Editing a minibinder against the flagellar rod protein FlgC

The binder covered a largely helical surface of FlgC, a flagellar basal-body rod protein from Methylophilaceae. Leucines, methionines, valines and alanines filled the middle of this patch, with charged residues around them. All structures and binding effects below were predicted by computer, and none was measured.

Target sequence: MDFSYVSAISLAGMDVERARLDVAAINLANVHTTRAAYGGPFKPLKAFGVSTQKFSPAYSAIERSMMSVPDVRIQQSTVLPRFVQEPGHPDANEKGYVAYPGIDTVAEMVNMMTAVRSYEANVVAMNAAKAMAMKALEIGGV

Starting binder, 78 residues with three helices at the interface: SIREFKQMAKQFKAILEKKLEEDLDGEVRKTVEMDLDLTEDLIALVPDNPPPGLTIVSLVRPFYVYATKKKVREDLNQ

Predicted structure:
Amino acid sequence: MDFSYVSAISLAGMDVERARLDVAAINLANVHTTRAAYGGPFKPLKAFGVSTQKFSPAYSAIERSMMSVPDVRIQQSTVLPRFVQEPGHPDANEKGYVAYPGIDTVAEMVNMMTAVRSYEANVVAMNAAKAMAMKALEIGGV
Amino acid sequence: SIREFKQMAKQFKAILEKKLEEDLDGEVRKTVEMDLDLTEDLIALVPDNPPPGLTIVSLVRPFYVYATKKKVREDLNQ
């Protein structure tokens, strides 16, 4: 096991929390975006945890721990827009309604702070992985 | 907008402060206290008169780096 493998475990955990932070920030930045570049109101983003089952069972114990490292994908959510009557708004429909993104600002703030709080576990995991890499080099015997 | 973001953060702070008035379990209280501290740091980062082009994403990333470095430094001092 080398330092790159150990660092990948720790960085993957930090990348997940960074992605969750970015999703929260982007959603909050677009809470009032009624006309996104692709047309219509901004569709809120969602971060999904994804299994790392792409690794075969032929991997060593250390390599199998990489198989359990969470991956994240950022996708548009299916949350429906909120319709608000604002007849003077440039994006109002014929009935005077504007479609706003279905974003819960309190939930996004919670998601943001949760991502920041989770860094400690990732730092501890990185230090432990670094220690294992150092011991693996010693066991490799030279 | 940045001003709206600062207002959202202040409203979130008020929610956390009200939550701390409850008789909370020790672990829950610790979590809410951490979130309150982080939220106060975030509010302090957001300028009252933001320059043109400043975005929420551009504020949040440095905040995350700052908060993680602060925690790492505290852990090393223990």

Each round edited the parent, meaning the best binder so far.

With Ala9 to Asp applied in round 1, predicted binding fell sharply. Ala9, in helix 1, had only grazed target Met109, and the variant could not be docked reliably. A carboxylate probably sat badly so near a greasy surface.

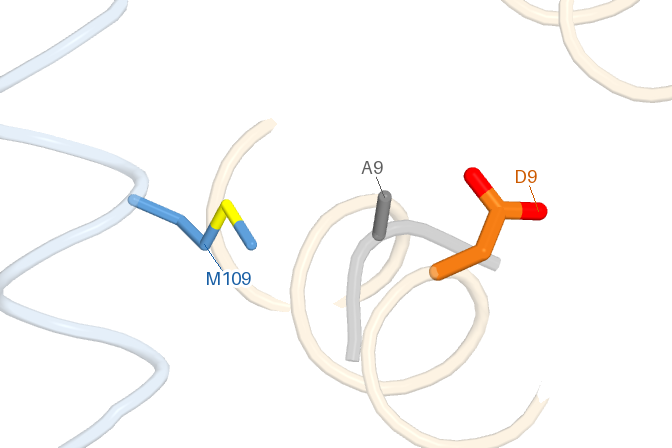
Ala9 to Asp near target Met109, overlaid on the parent's pose, with the old side chain gray, the new one orange and target residues blue. These views use one predicted model apiece and draw its polar contacts as dashes; some don't hold up in repeat predictions, and the text doesn't count them.

Round 2 tested Val60 to Phe, and the computed verdict was a large loss. Val60, in helix 3, had nestled against target Leu21, Ala25 and Met112. No dependable pose emerged with Phe, suggesting the ring was too bulky.

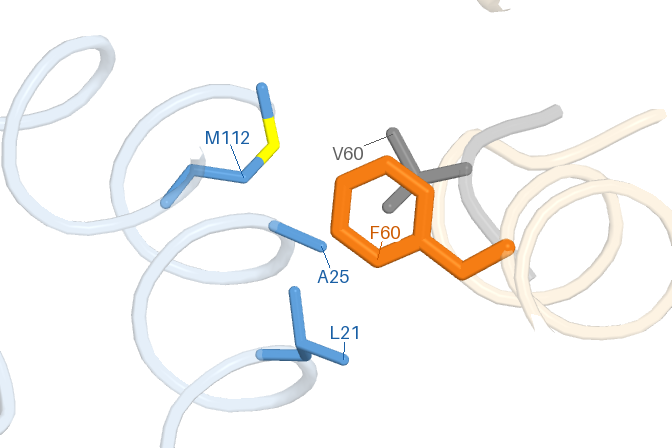
Val60 to Phe with target Leu21, Ala25 and Met112.

As far as predicted binding went, Phe5 to Trp in round 3 was very detrimental. Phe5, in helix 1, had lain against target Leu28, Met109 and Met112. The variant's placement was uncertain, perhaps because the larger indole did not fit among them.

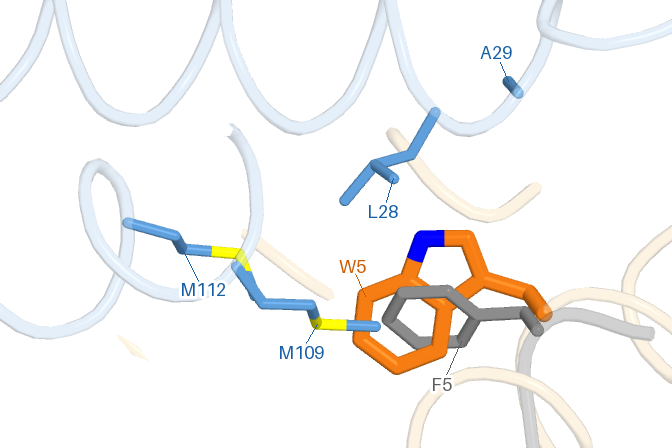
Phe5 to Trp with target Leu28, Ala29, Met109 and Met112.

With Asp75 to Asn in round 4, the modelled binder held on about as firmly. Neither side chain at this helix 3 position made lasting contact with the target, so the charge apparently mattered little. The starting design remained the parent.

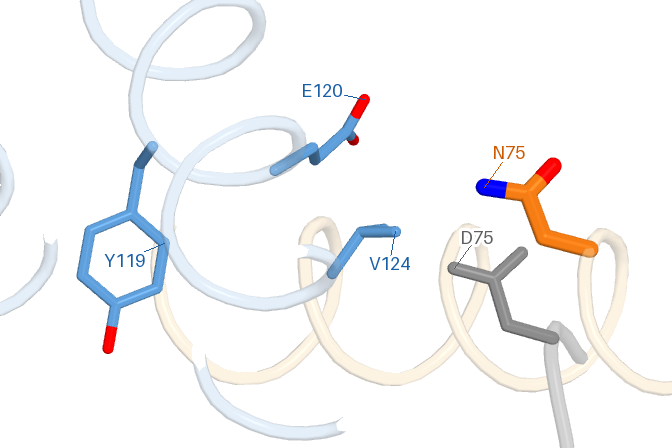
Asp75 to Asn with target Tyr119, Glu120 and Val124.

Round 5 changed Val32 to Ala in helix 2, and the predicted hold was tighter. Neither residue steadily touched the target, and binder Arg61 lost its salt bridge to target Asp22, so the contacts did not explain the gain. Alanine favors helices more than valine does, which may have helped. This variant became the parent.

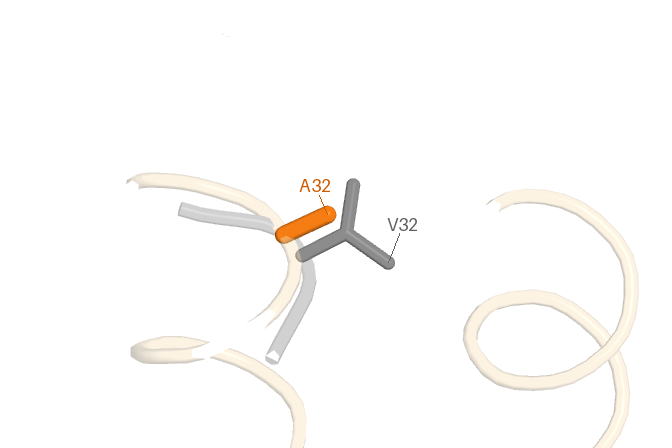
Val32 to Ala, with no target residue close enough to draw.

With Ile15 to Phe applied in round 6, expected binding was reduced. Both side chains reached target Val106 from helix 1, so the ring found no new partner, while binder Phe63 came off target Val116. The extra bulk may have shifted the fit. The Arg61 salt bridge returned, but the parent stood.

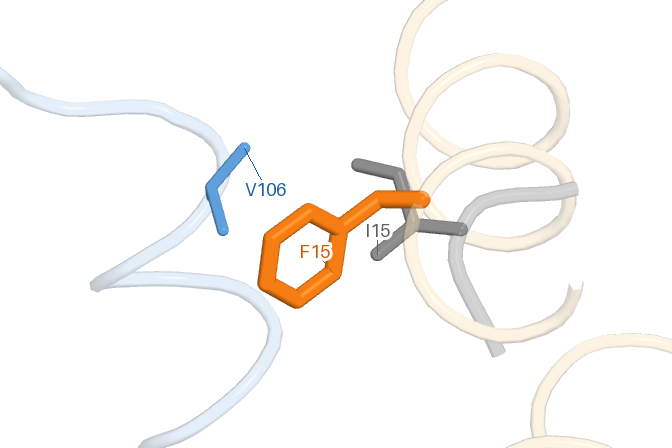
Ile15 to Phe with target Val106.

Round 7 paired Glu4 to Asp with Ala67 to Asn, for a large predicted loss. Position 4, in helix 1, skimmed target His32 either way. In helix 3, Asn67 gave up alanine's light touch on target Val116 and Glu120, and binder Phe63 left target Met113 and Val116. A polar group may have disturbed that hydrophobic area, though neither edit was tested alone.

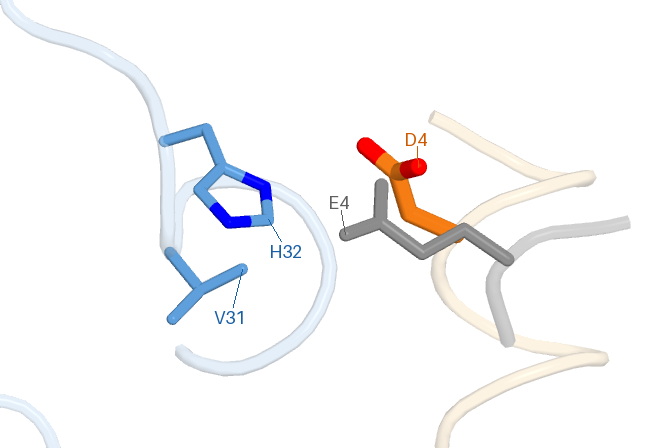
Glu4 to Asp with target Val31 and His32.

For modelled binding, Pro62 to Ala in round 8 was roughly neutral. This helix 3 position had no regular target partner before or after. Binder Tyr64 gained target Val116 as Phe63 lost it, and the reshuffling brought no clear advantage. Pro62 stayed.

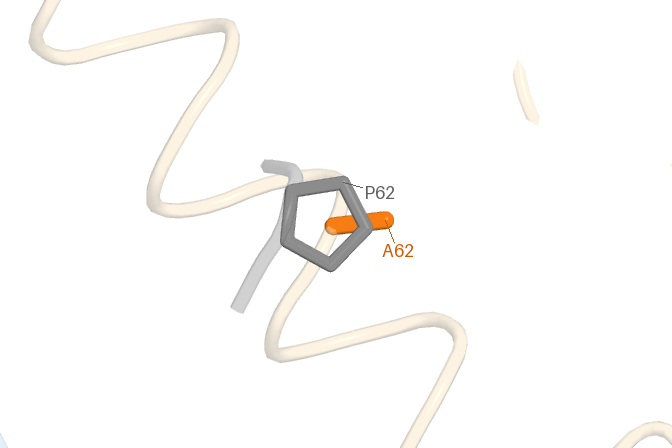
Pro62 to Ala, with no target residue within drawing range.

With Asp35 to Glu in round 9, the binder was predicted to hold less firmly. Asp35, in helix 2, had rested on target Met113 and formed a salt bridge with target Arg117. Glu kept only the first contact. Its extra methylene likely put the same charge in a poorer place.

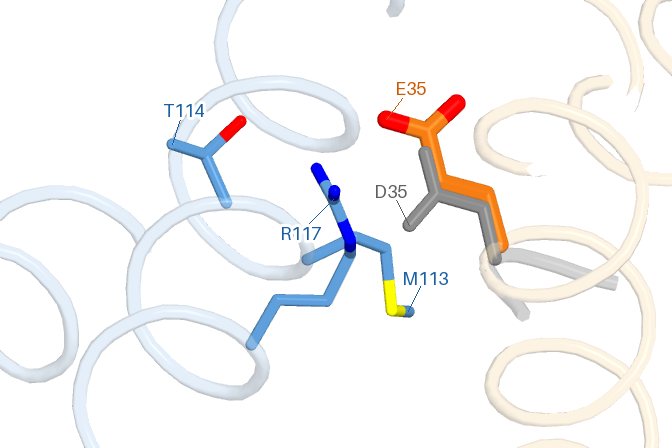
Asp35 to Glu with target Met113, Thr114 and Arg117.

Round 10 turned Lys71 to Asp, and the computed hold was much looser. Lys71 had reached from helix 3 to target Glu120, whereas Asp made no stable contact. Binder Phe63 and Thr68 lost packing too. Putting a short acid where a long cation had met a glutamate plausibly cost both reach and favorable electrostatics.

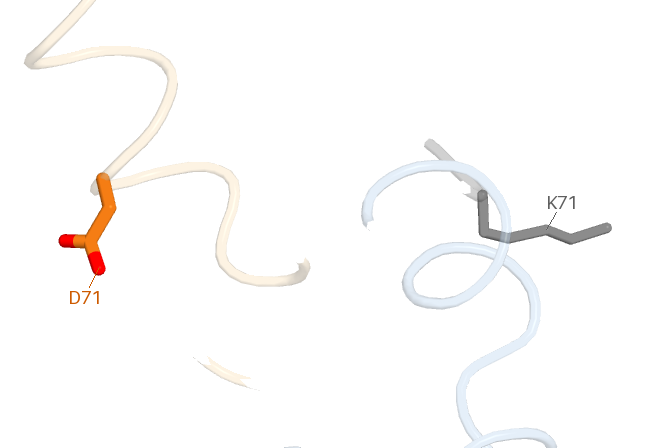
Lys71 to Asp, with the parent overlaid on the new pose and no target residue near enough to show.

With Met8 to Leu applied in round 11, predicted binding weakened. Met8, in helix 1, had spanned target Leu28 and Thr105, but Leu kept only Thr105. Methionine's longer, unbranched chain seemed better suited to reaching both.

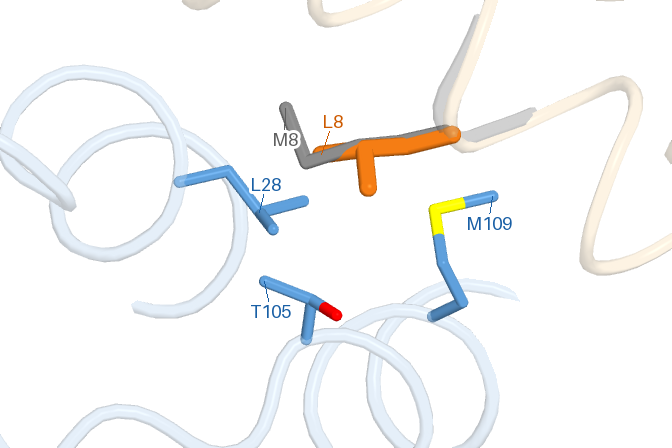
Met8 to Leu with target Leu28, Thr105 and Met109.

Round 12 tried Leu38 to Val, and the modelled verdict was a heavy loss. From helix 2, Leu38 had touched target Met113, Val116 and Arg117, of which Val retained just Met113. Binder Phe5, Phe12 and Phe63 also lost or exchanged partners. The shorter side chain probably left a gap that unsettled the wider interface.

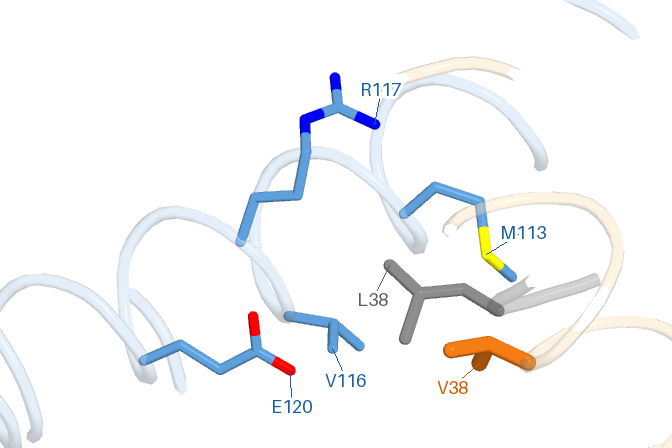
Leu38 to Val with target Met113, Val116, Arg117 and Glu120.

As for expected binding, Ile15 to Trp with Val72 to Glu in round 13 was detrimental. Trp15 still met only target Val106, while Glu72, in helix 3, lost valine's faint contact with target Val123 and Asn127. The result echoed the earlier ring at position 15, but either edit could have been responsible.

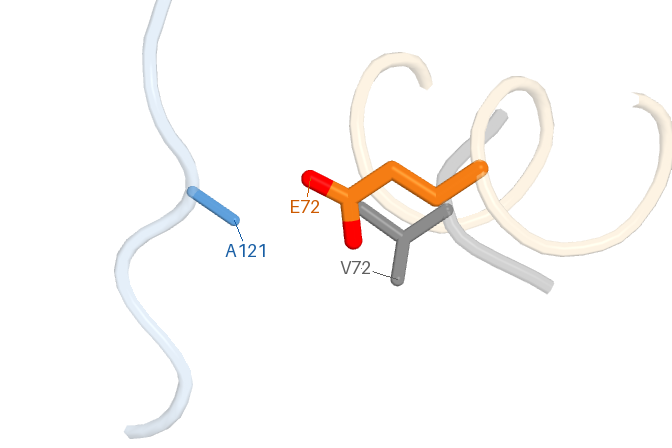
Val72 to Glu near target Ala121, with the parent overlaid on the new pose.

With Glu4 to Gln and Val60 to Thr in round 14, the binder's predicted grip was about unchanged. Gln4 brushed target His32 as Glu had. Thr60 kept target Leu21, dropped Ala25 and hydrogen-bonded to Asp22. Being valine's size, threonine may have fitted where Phe had not, trading packing for a polar contact. Neither edit was kept.

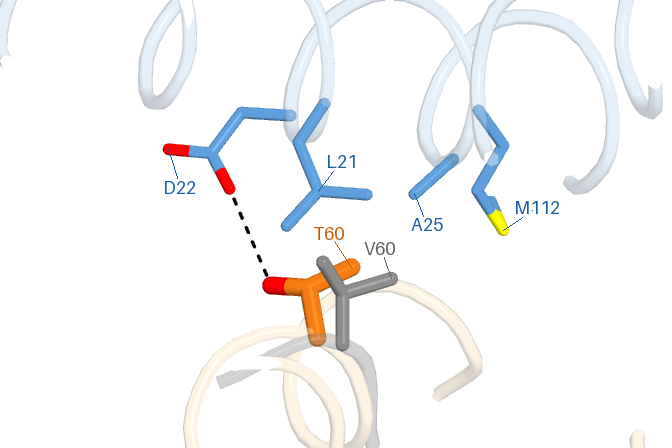
Val60 to Thr with target Leu21, Asp22, Ala25 and Met112.

Round 15 trimmed Ile56 to Ala, and the computed hold was neither clearly tighter nor looser. Ile56, in helix 3, had covered target Ala25 and Ala29, which Ala scarcely reached. That packing apparently contributed little, and the parent was retained.

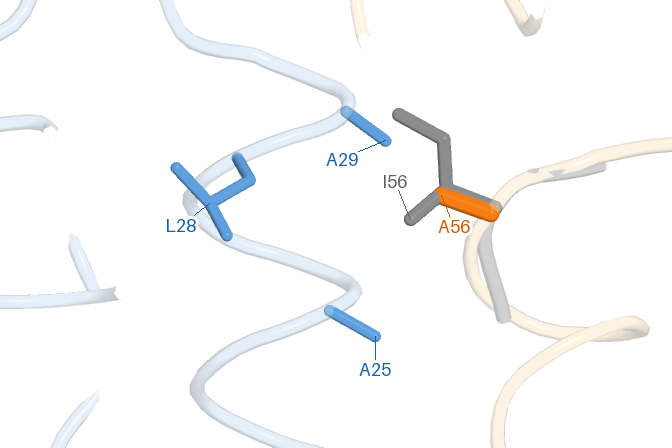
Ile56 to Ala with target Ala25, Leu28 and Ala29.

With Ile15 to Phe and Val57 to Thr applied in round 16, modelled binding was reduced. Phe15 again lay on target Val106, and Thr57, in helix 3, loosened valine's contact with target Ala25 and Ile26. Phe15 alone had already caused a predicted loss, so the threonine's share was unclear.

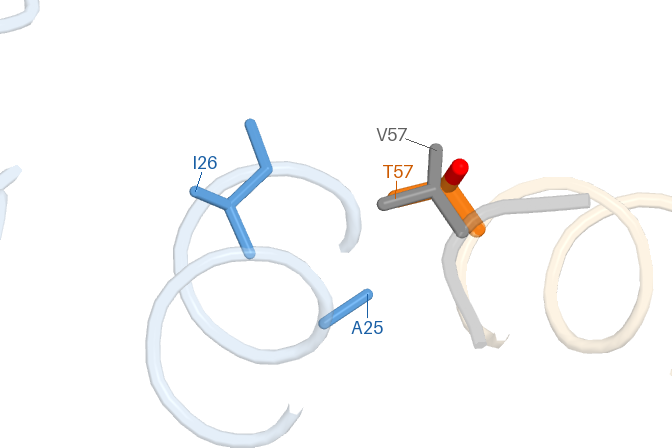
Val57 to Thr with target Ala25 and Ile26.

Round 17 combined Tyr64 to Leu with Asp75 to Glu, both in helix 3, and the predicted verdict was a gain. Leu64 kept tyrosine's target partners Leu21 and Tyr119 and exchanged Arg18 for Val116. Glu75 settled against target Val124, which Asp had hardly reached. Binder Arg61 regained its salt bridge to target Asp22, although it also came close to the like charge of target Arg18. Leucine's hydrophobic fit and glutamate's reach could each have helped, but they were not separated. Both edits were kept.

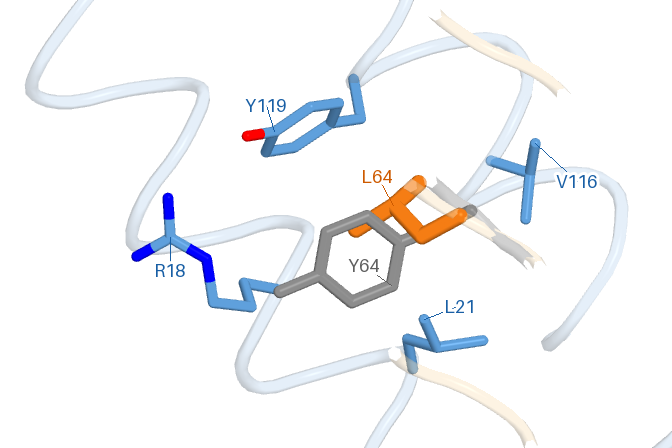
Tyr64 to Leu with target Arg18, Leu21, Val116 and Tyr119.

That variant was the best overall, carrying Val32 to Ala, Tyr64 to Leu and Asp75 to Glu. It was predicted to bind far better than the starting design, with a confidently modelled interface.

Final binder: SIREFKQMAKQFKAILEKKLEEDLDGEVRKTAEMDLDLTEDLIALVPDNPPPGLTIVSLVRPFLVYATKKKVREELNQ

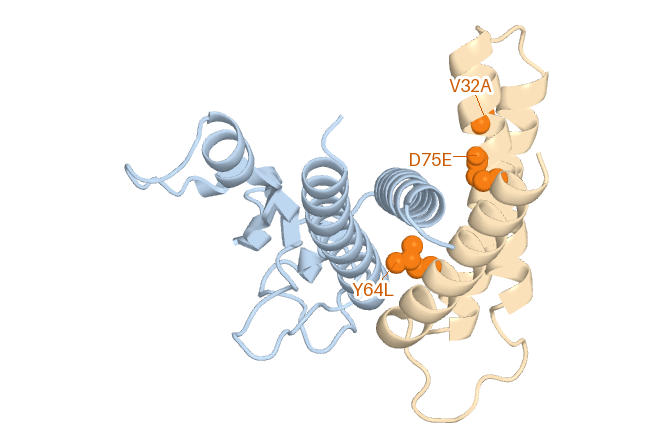
The final complex, with the target pale blue, the binder pale orange and side chains that differ from the start as orange spheres.

The predictions favored closely sized hydrophobic side chains across the middle of this target. On helix 1, that meant Phe5 against target Leu28 and Met112, Met at 8, a small nonpolar residue at 9, and Ile15 against target Val106, with Phe12 also packing there. Helix 2 did best with Leu38 on target Met113 and Val116, and Ala at 32, away from the interface. Helix 3 favored a valine-sized residue at 60 and, as a pair, Leu64 and Glu75.

Among charged positions, the predictions favored Asp35 beside target Arg117 and Lys71 beside target Glu120. The Arg61 salt bridge was a poor guide, appearing in better and worse variants alike. Positions 56 and 62 tolerated alanine. The changes to avoid were larger rings at 5, 15 or 60, shorter side chains at 8 or 38, a longer acid at 35, and aspartate at 9 or 71.